# Sequence variants of a minibinder against a DUF4351 protein

The target is a DUF4351 domain-containing protein from Gammaproteobacteria, or possibly one domain of it. Its site comprises an N-terminal strand and neighboring strands, helices and loops. Every structure and outcome here is predicted from modeled complexes; none is measured.

Target sequence: MSLLVVTADEGVARWAAKPIEFGDGSVFRPLVLRPSGVPLIVDEVEARAYPELAVFSAIAHGRDEDVYRAAQVARAAHSATLVLDAERGRLYFDLVLKSLSDAAQRELRAMDPAKYEYQSDLAKRYIGLGRAEGQAEGRAALLQRLLMQRFGPLPAEAVERLSTATIDELDAIGERLLSAESLEEALGPR

Starting binder, 63 residues: MEKIKVAFIQPEPDSPDDPELGQEVLKKVLEKAKSDKPYISFDIEIEKDGKTYRFPVNLLKLN

Co-folded model of the target and the binder:
């Protein structure tokens, strides 16, 4: 049996690269794929030629500071999963999505609204998704103004959190704002 | 036939970069890797200094 560890976390990569020592003196040596050792596969033709590598690339790069780059690798991995059997493809892409930051997931959806909207009656709802995104931006701006009136100037972290929040997150903040006695109580856990 | 298992490990925020804790995590992953299932998803919880640290793991069989 061989074990391959795939991770976007350099800390996990460091301790997974060490031999695993057992009490009887035996050792086991996993293989490790870390961001520095995995190519960025953003080309869909290349990704489809090597589907598992494209998936591992996207997972290893899912927390890249460059959100657009993480989304590009994820888009290539999605294309690669389509050449696999449906069950394996869905599993792989769920793992890719789980590896992405929320910002990278939003960027990925922005790159591919036509495919998502194009494949079903959701294409006609694409105008509605655009309206929902605009509603989120307007709702965030309103909440920021209300929070500032009630609690004073907001830290930059709080402003950024509002600007990147989903409609569901903004609605939850708005509900808590009704009874909150502090900014932290209104924002809730991260 | 060669058995290759792939472990996707994403620690929760605040997890320490601790080699001894990493050894324990990987030993628990290897126990789960004995499963014949093509895919399992589980959390490894480790207690250290009165705190519980959680390591979500997705483990799959690569054919």
């Amino acid at each position: 049996m061989s074990l391959l560890v795939v991770t976007a976390d350099e800390g996990v990569a460091r301790w997974a690269a060490k031999p695993i020592e057992f009490g009887d003196g035996s050792v086991f040596r996993p293989l490790v794929l870390r961001p520095s050792g995995v190519p960025l596969i953003v080309d869909e033709v290349e990704a489809r030629a090597y589907p598992e590598l494209a998936v591992f690339s996207a997972i290893a790069h899912g927390r890249d500071e460059d959100v657009y780059r993480a989304a590009q690798v994820a888009r290539a991995a999605h294309s690669a999963t389509l050449v696999l059997d449906a069950e394996r493809g869905r599993l792989y892409f769920d793992l890719v999505l789980k590896s992405l930051s929320d910002a990278a997931q939003r960027e990925l959806r922005a790159m591919d609204p036509a495919k998502y909207e194009y494949q079903s009656d959701l294409a006609k709802r694409y105008i509605g998704l655009g309206r929902a995104e605009g509603q989120a931006e307007g709702r965030a701006a309103l909440l920021q103004r209300l929070l500032m009136q009630r609690f004073g100037p907001l830290p930059a972290e709080a402003v950024e959190r509002l600007s990147t929040a989903t409609i569901d997150e903004l609605d939850a903040i708005g509900e808590r704002l009704l009874s909150a006695e502090s900014l932290e109580e209104a924002l809730g856990p991260r | 036939m060669e058995k290759i298992k792939v472990a996707f490990i994403q620690p929760e925020p605040d997890s320490p970069d601790d080699p001894e804790l990493g050894q324990e995590v990987l030993k628990k992953v290897l126990e789960k890797a004995k499963s014949d299932k093509p895919y399992i998803s589980f959390d490894i919880e480790i207690e250290k200094d009165g705190k519980t640290y959680r390591f979500p793991v997705n483990l799959l069989k690569l054919n």

Each variant carries mutations in the parent sequence, the best binder so far, and is compared with it. Residues belong to the binder unless attributed to the target.

## 1. K27N and V29F

Together, K27N and V29F are predicted to strongly destabilize the complex. In the binder helix, K27 lies against target I20 and F22 and hydrogen-bonds to the backbone of target E21. The shorter asparagine keeps none of these contacts, a plausible cost. F29 meets target L3 as valine does, but L30 loses that contact. The starting sequence remains the parent.

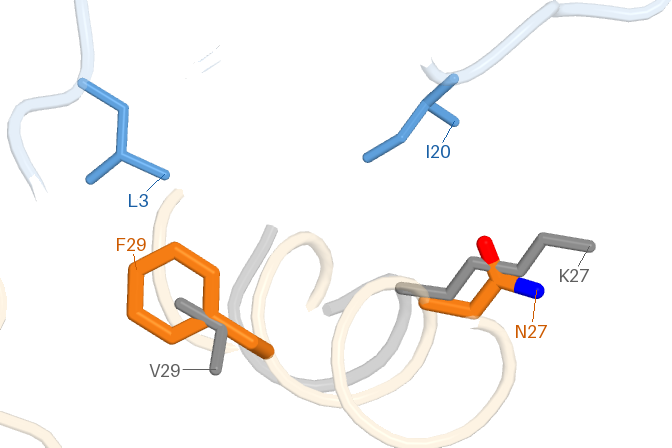
K27N and V29F near target L3 and I20, with old side chains gray, new ones orange and target residues blue. These views use one predicted model apiece and draw its polar contacts as dashes; the discussion ignores those that don't recur across predictions.

## 2. A7S and L60S

Strong destabilization is predicted for A7S with L60S, and neither is kept. In the first strand, S7 preserves alanine's backbone hydrogen bonds to target L4 and V6. In the third, small, polar S60 gives up leucine's contact with target Y92, while V6 and F8 lose target F56. Reduced hydrophobic packing is a likely explanation.

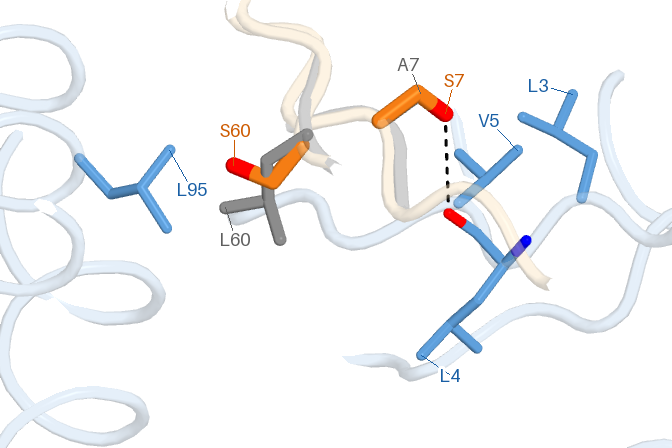
A7S and L60S beside target L3, L4, V5 and L95.

## 3. L59F and L62I

The variant carrying L59F and L62I is predicted to destabilize the complex and is dropped. Position 59 only grazes target L3 with either side chain. Loop residue 62 trades target E52 for target F56 and Y92, seemingly suitable partners for isoleucine. However, K3 and K5 lose their backbone bonds to target S2, which may offset that gain.

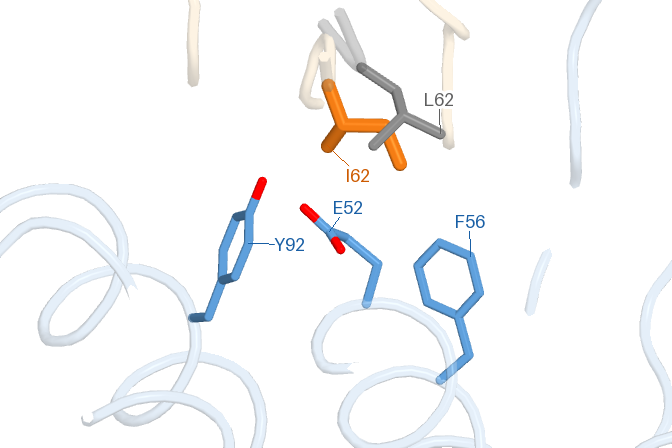
L62I among target E52, F56 and Y92.

## 4. K3Y and A7E

Combining K3Y with A7E is predicted to destabilize the complex markedly. Y3 loses lysine's backbone bond to target S2, and E7 loses alanine's bonds to target L4 and V6. Packing by V6 and F8 also recedes. The pairing between binder and target strands appears disrupted, perhaps because glutamate suits this nonpolar stretch poorly. The parent sequence stands.

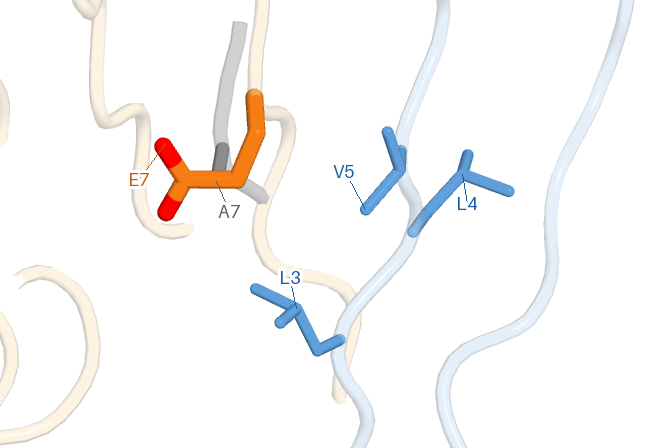
A7E alongside target L3, L4 and V5.

## 5. L26M and N58D

L26M and N58D are jointly predicted to stabilize the complex. The longer, flexible methionine retains leucine's contacts with target W15, A16 and I20 and also reaches target P30. In the third strand, D58 stays against target L95, and its new charge forms a salt bridge with target K98. Either gain could contribute, and both mutations enter the parent sequence.

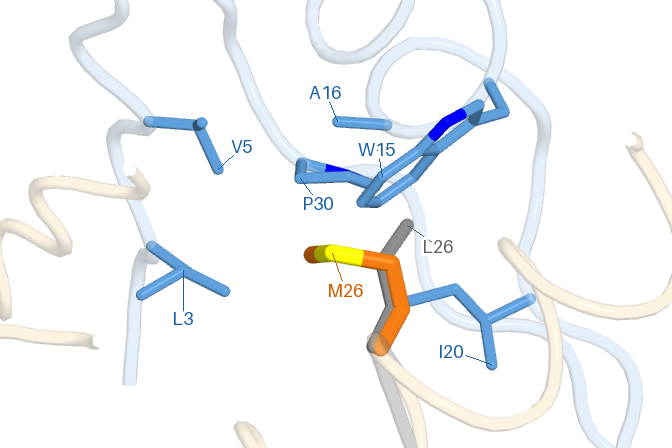
L26M amid target L3, V5, W15, A16, I20 and P30.

## 6. E24I, P38E and L60I

With E24I, P38E and L60I, the complex is predicted to be stabilized, and all three are carried forward. Neither helix position 24 nor loop position 38 has a persistent target contact, before or after, and I60 meets target Y92 as leucine does. The contacts do not explain the gain, although β-branched isoleucine generally favors strands.

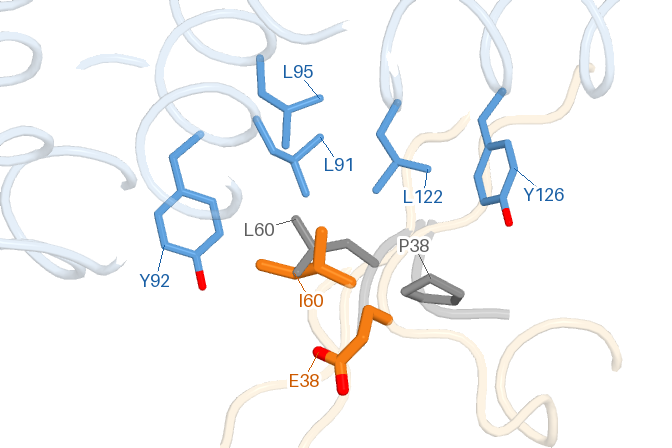
L60I and P38E with target L91, Y92, L95, L122 and Y126.

## 7. K27V and E45L

K27V plus E45L is predicted to strongly destabilize the complex, though the variant's placement is too uncertain to assign contacts. In the parent sequence, which is retained, second-strand E45 only brushes target G134, whereas K27 contacts target I20 and the backbone of target E21. Valine cannot supply lysine's side-chain hydrogen bond, a possible cause.

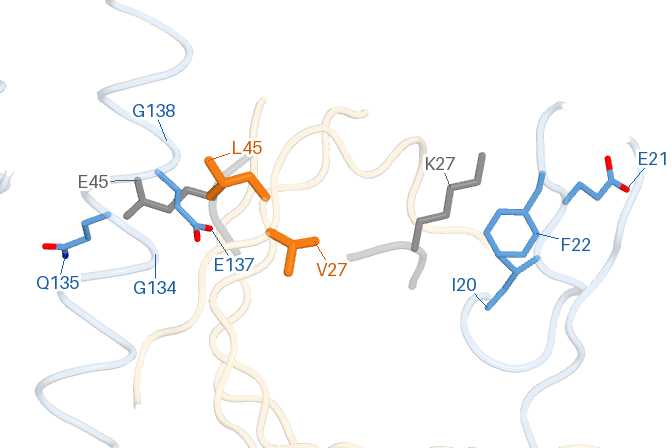
K27V and E45L, overlaid on the parent's pose, with target I20, E21, F22, G134, Q135, E137 and G138.

## 8. L30D and D43V

Introducing L30D and D43V is predicted to destabilize the complex, so both are discarded. L30 projects from the helix into a hydrophobic cluster of target L3, I20, F22 and F28, where a charge is probably unwelcome; aspartate makes only glancing contacts. In the second strand, V43 forfeits a salt bridge with target R131.

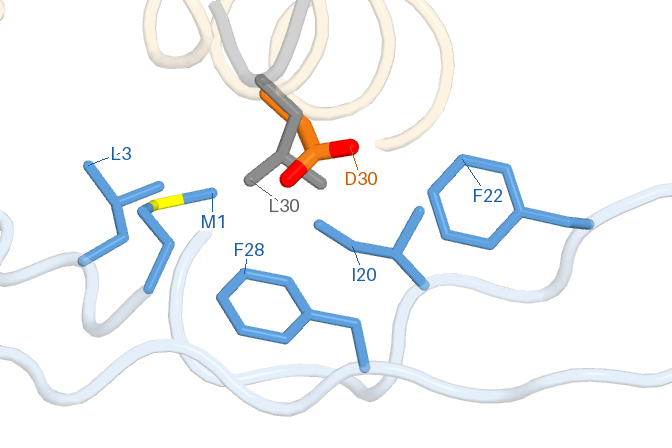
L30D facing target M1, L3, I20, F22 and F28.

## 9. V6I, K32R and I60Y

For V6I, K32R and I60Y, the prediction is a large destabilization, and the parent sequence is unchanged. I6 keeps valine's contact with target F56 but loses target L4. Y60 still meets target Y92, and helix position 32 remains unengaged. Extra bulk at 6 or 60 may fit poorly, but the contacts hardly account for so large an effect.

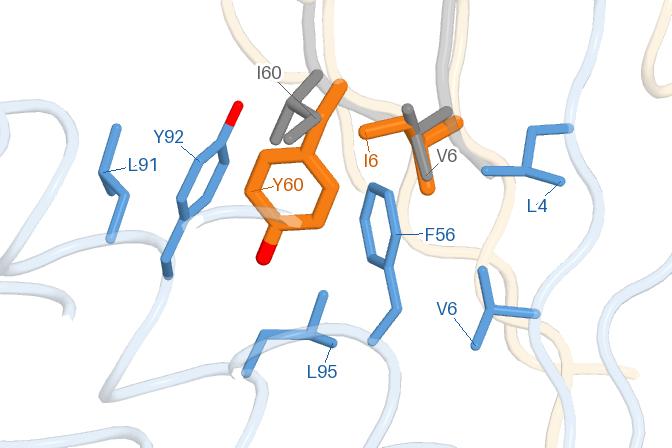
V6I and I60Y with target L4, V6, F56, L91, Y92 and L95.

## 10. F8L and E45Y

F8L with E45Y leaves predicted stability essentially unchanged and is not adopted. The smaller L8 retains contacts with target V6, I59 and L95 but loses target F56. Y45 extends over target G134, Q135 and G138, which glutamate scarcely reaches. The loss and gain may cancel, or both may be minor.

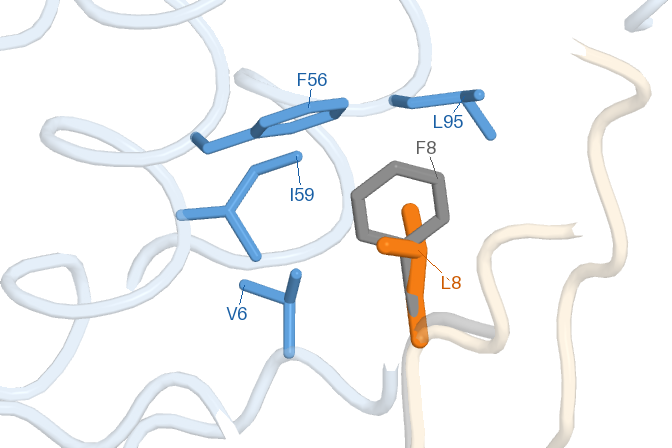
F8L against target V6, F56, I59 and L95.

## 11. K5N, P19Q and G22Y

No clear stability change is predicted for K5N, P19Q and G22Y, and none is kept. N5 preserves strand pairing while exchanging target M1 for target L3. In the helix, Q19 adds a hydrogen bond to target K18, and Y22 contacts target W15, which glycine only skims. E2 and K3 lose their bonds to target S2, possibly balancing these additions.

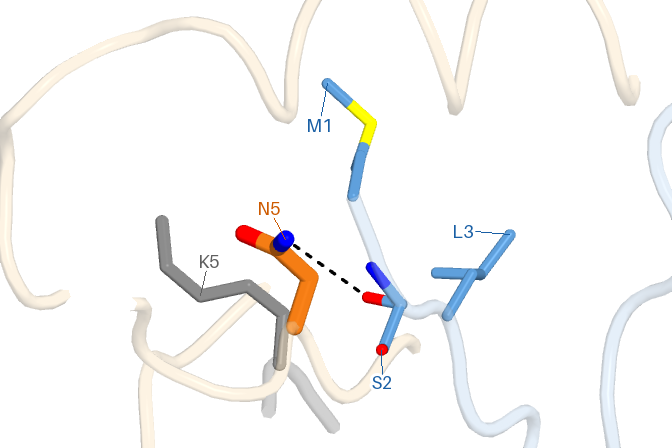
K5N beside target M1, S2 and L3.

## 12. A7L, F55E and I60L

A7L, F55E and I60L together are predicted to destabilize the complex and are set aside. L7 maintains strand pairing and gains a contact with target V5, which I9 loses. L60 still meets target Y92. In the third strand, E55 loses phenylalanine's contact with target W15, a plausible penalty for replacing a ring with a charge.

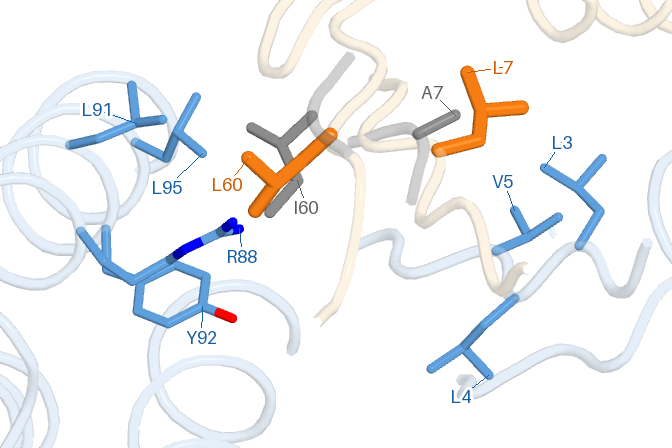
A7L and I60L with target L3, L4, V5, R88, L91, Y92 and L95.

## 13. Q10R and K61E

Stabilization is predicted for Q10R with K61E, and both join the parent sequence. These strand positions make little direct contact: R10 exchanges glutamine's faint contacts for a faint one with target K98, and previously unengaged E61 grazes target Y92. The benefit may be indirect, since loop residues S15 and P16 gain hydrogen bonds to target W15, although D14 approaches the like-charged target D9.

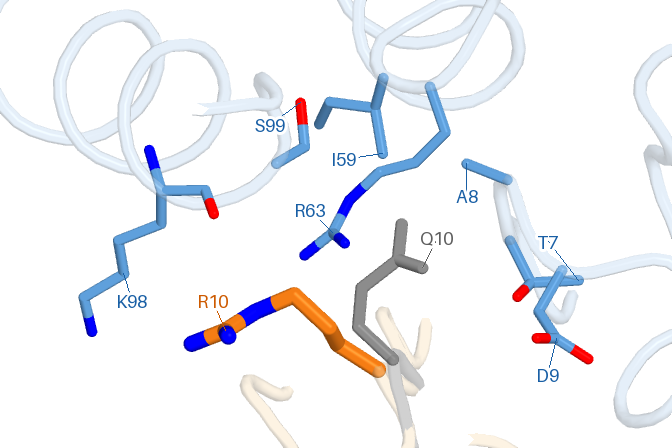
Q10R near target T7, A8, D9, I59, R63, K98 and S99.

## 14. D18N and L21V

D18N and L21V have no appreciable predicted effect and are not retained. Loop position 18 only brushes target W15, and helix position 21 stays unengaged, before and after. The S15 and P16 bonds to target W15 vanish along with the unfavorable approach of D14 to target D9, so these effects may offset each other.

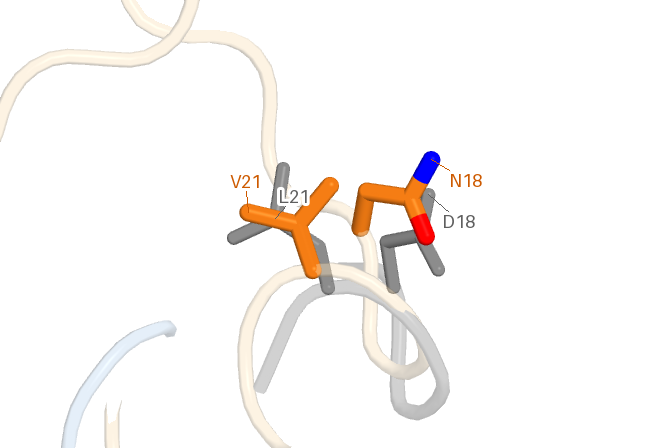
D18N and L21V, with no target residue near enough to draw.

## 15. D18N and D43N

Pairing D18N with D43N is predicted neither to stabilize nor to destabilize the complex, and the parent sequence stays. N18 remains marginal to target W15. D43 has no persistent salt bridge in this parent, and N43 also lacks a partner, suggesting that both charges are dispensable.

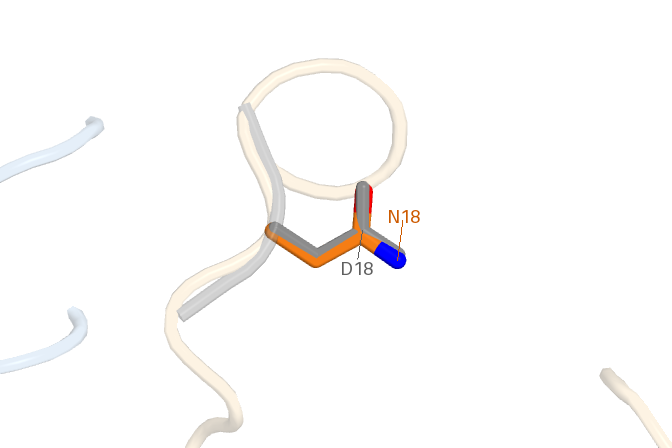
D18N, with no target residue within drawing range.

## 16. F8Y and P11Y

The complex is predicted to be destabilized by F8Y with P11Y, and neither is adopted. Y8 keeps target I59 and gains target S99 but loses target V6, F56 and L95, suggesting that its hydroxyl suits this hydrophobic pocket poorly. Loop residue Y11 retains proline's contacts with target D9 and V12 and adds a hydrogen bond to the former.

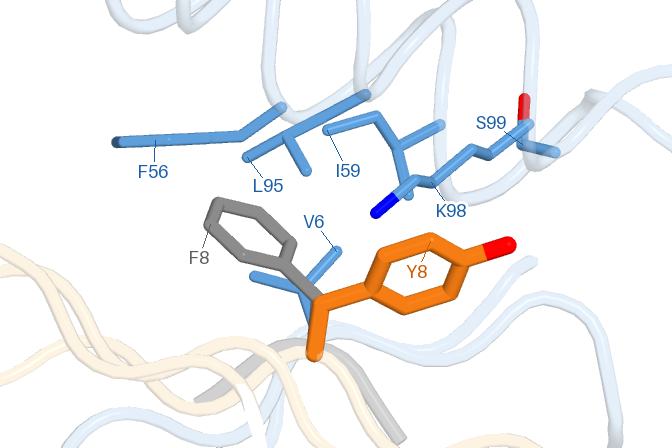
F8Y with target V6, F56, I59, L95, K98 and S99.

## 17. I4L, L21V and F55Y

Predicted stability holds roughly steady with I4L, L21V and F55Y, which are not carried forward. First-strand L4 sits more closely against target S2 than isoleucine does, and position 21 remains unengaged. Y55 preserves the contact with target W15, so either aromatic ring appears acceptable.

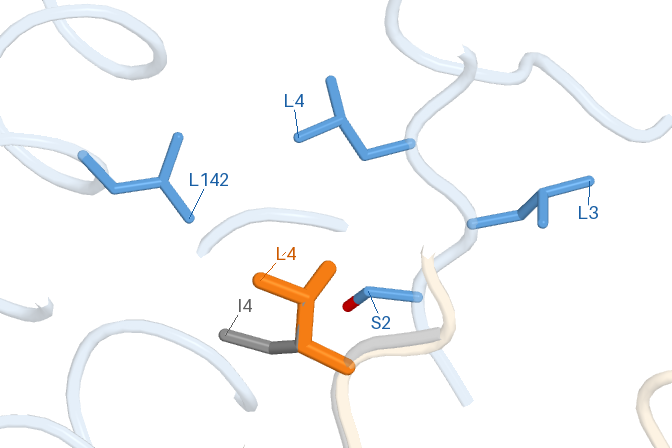
I4L near target S2, L3, L4 and L142.

## Final design and target preferences

The best design is variant 13, carrying Q10R, E24I, L26M, P38E, N58D, L60I and K61E. Its interface is modeled with confidence, and its complex is predicted to be far more stable than the starting one.

Final sequence: MEKIKVAFIRPEPDSPDDPELGQIVMKKVLEKAKSDKEYISFDIEIEKDGKTYRFPVDLIELN

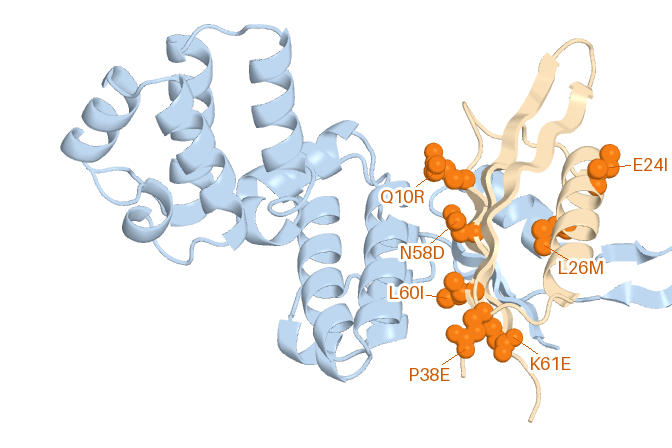
The final complex, with the target pale blue, the binder pale orange and mutated side chains as orange spheres.

Because mutations are made in groups, individual preferences are inferences. The predictions favor a binder strand paired with target S2, L4 and V6, with valine at 6, alanine at 7 and phenylalanine, or possibly leucine, at 8. On the helix, they favor M26 and L30 against the hydrophobic surface around target I20, with K27 reaching the backbone of target E21. On the third strand, they favor an aromatic residue at 55 against target W15, aspartate at 58 beside target K98, and isoleucine at 60 against target Y92.

The predictions argue against charges at 7, 30 and 55, a hydroxyl at 8, shorter side chains at 27, and serine or tyrosine at 60. Positions 18, 21 and 43 appear to tolerate conservative changes.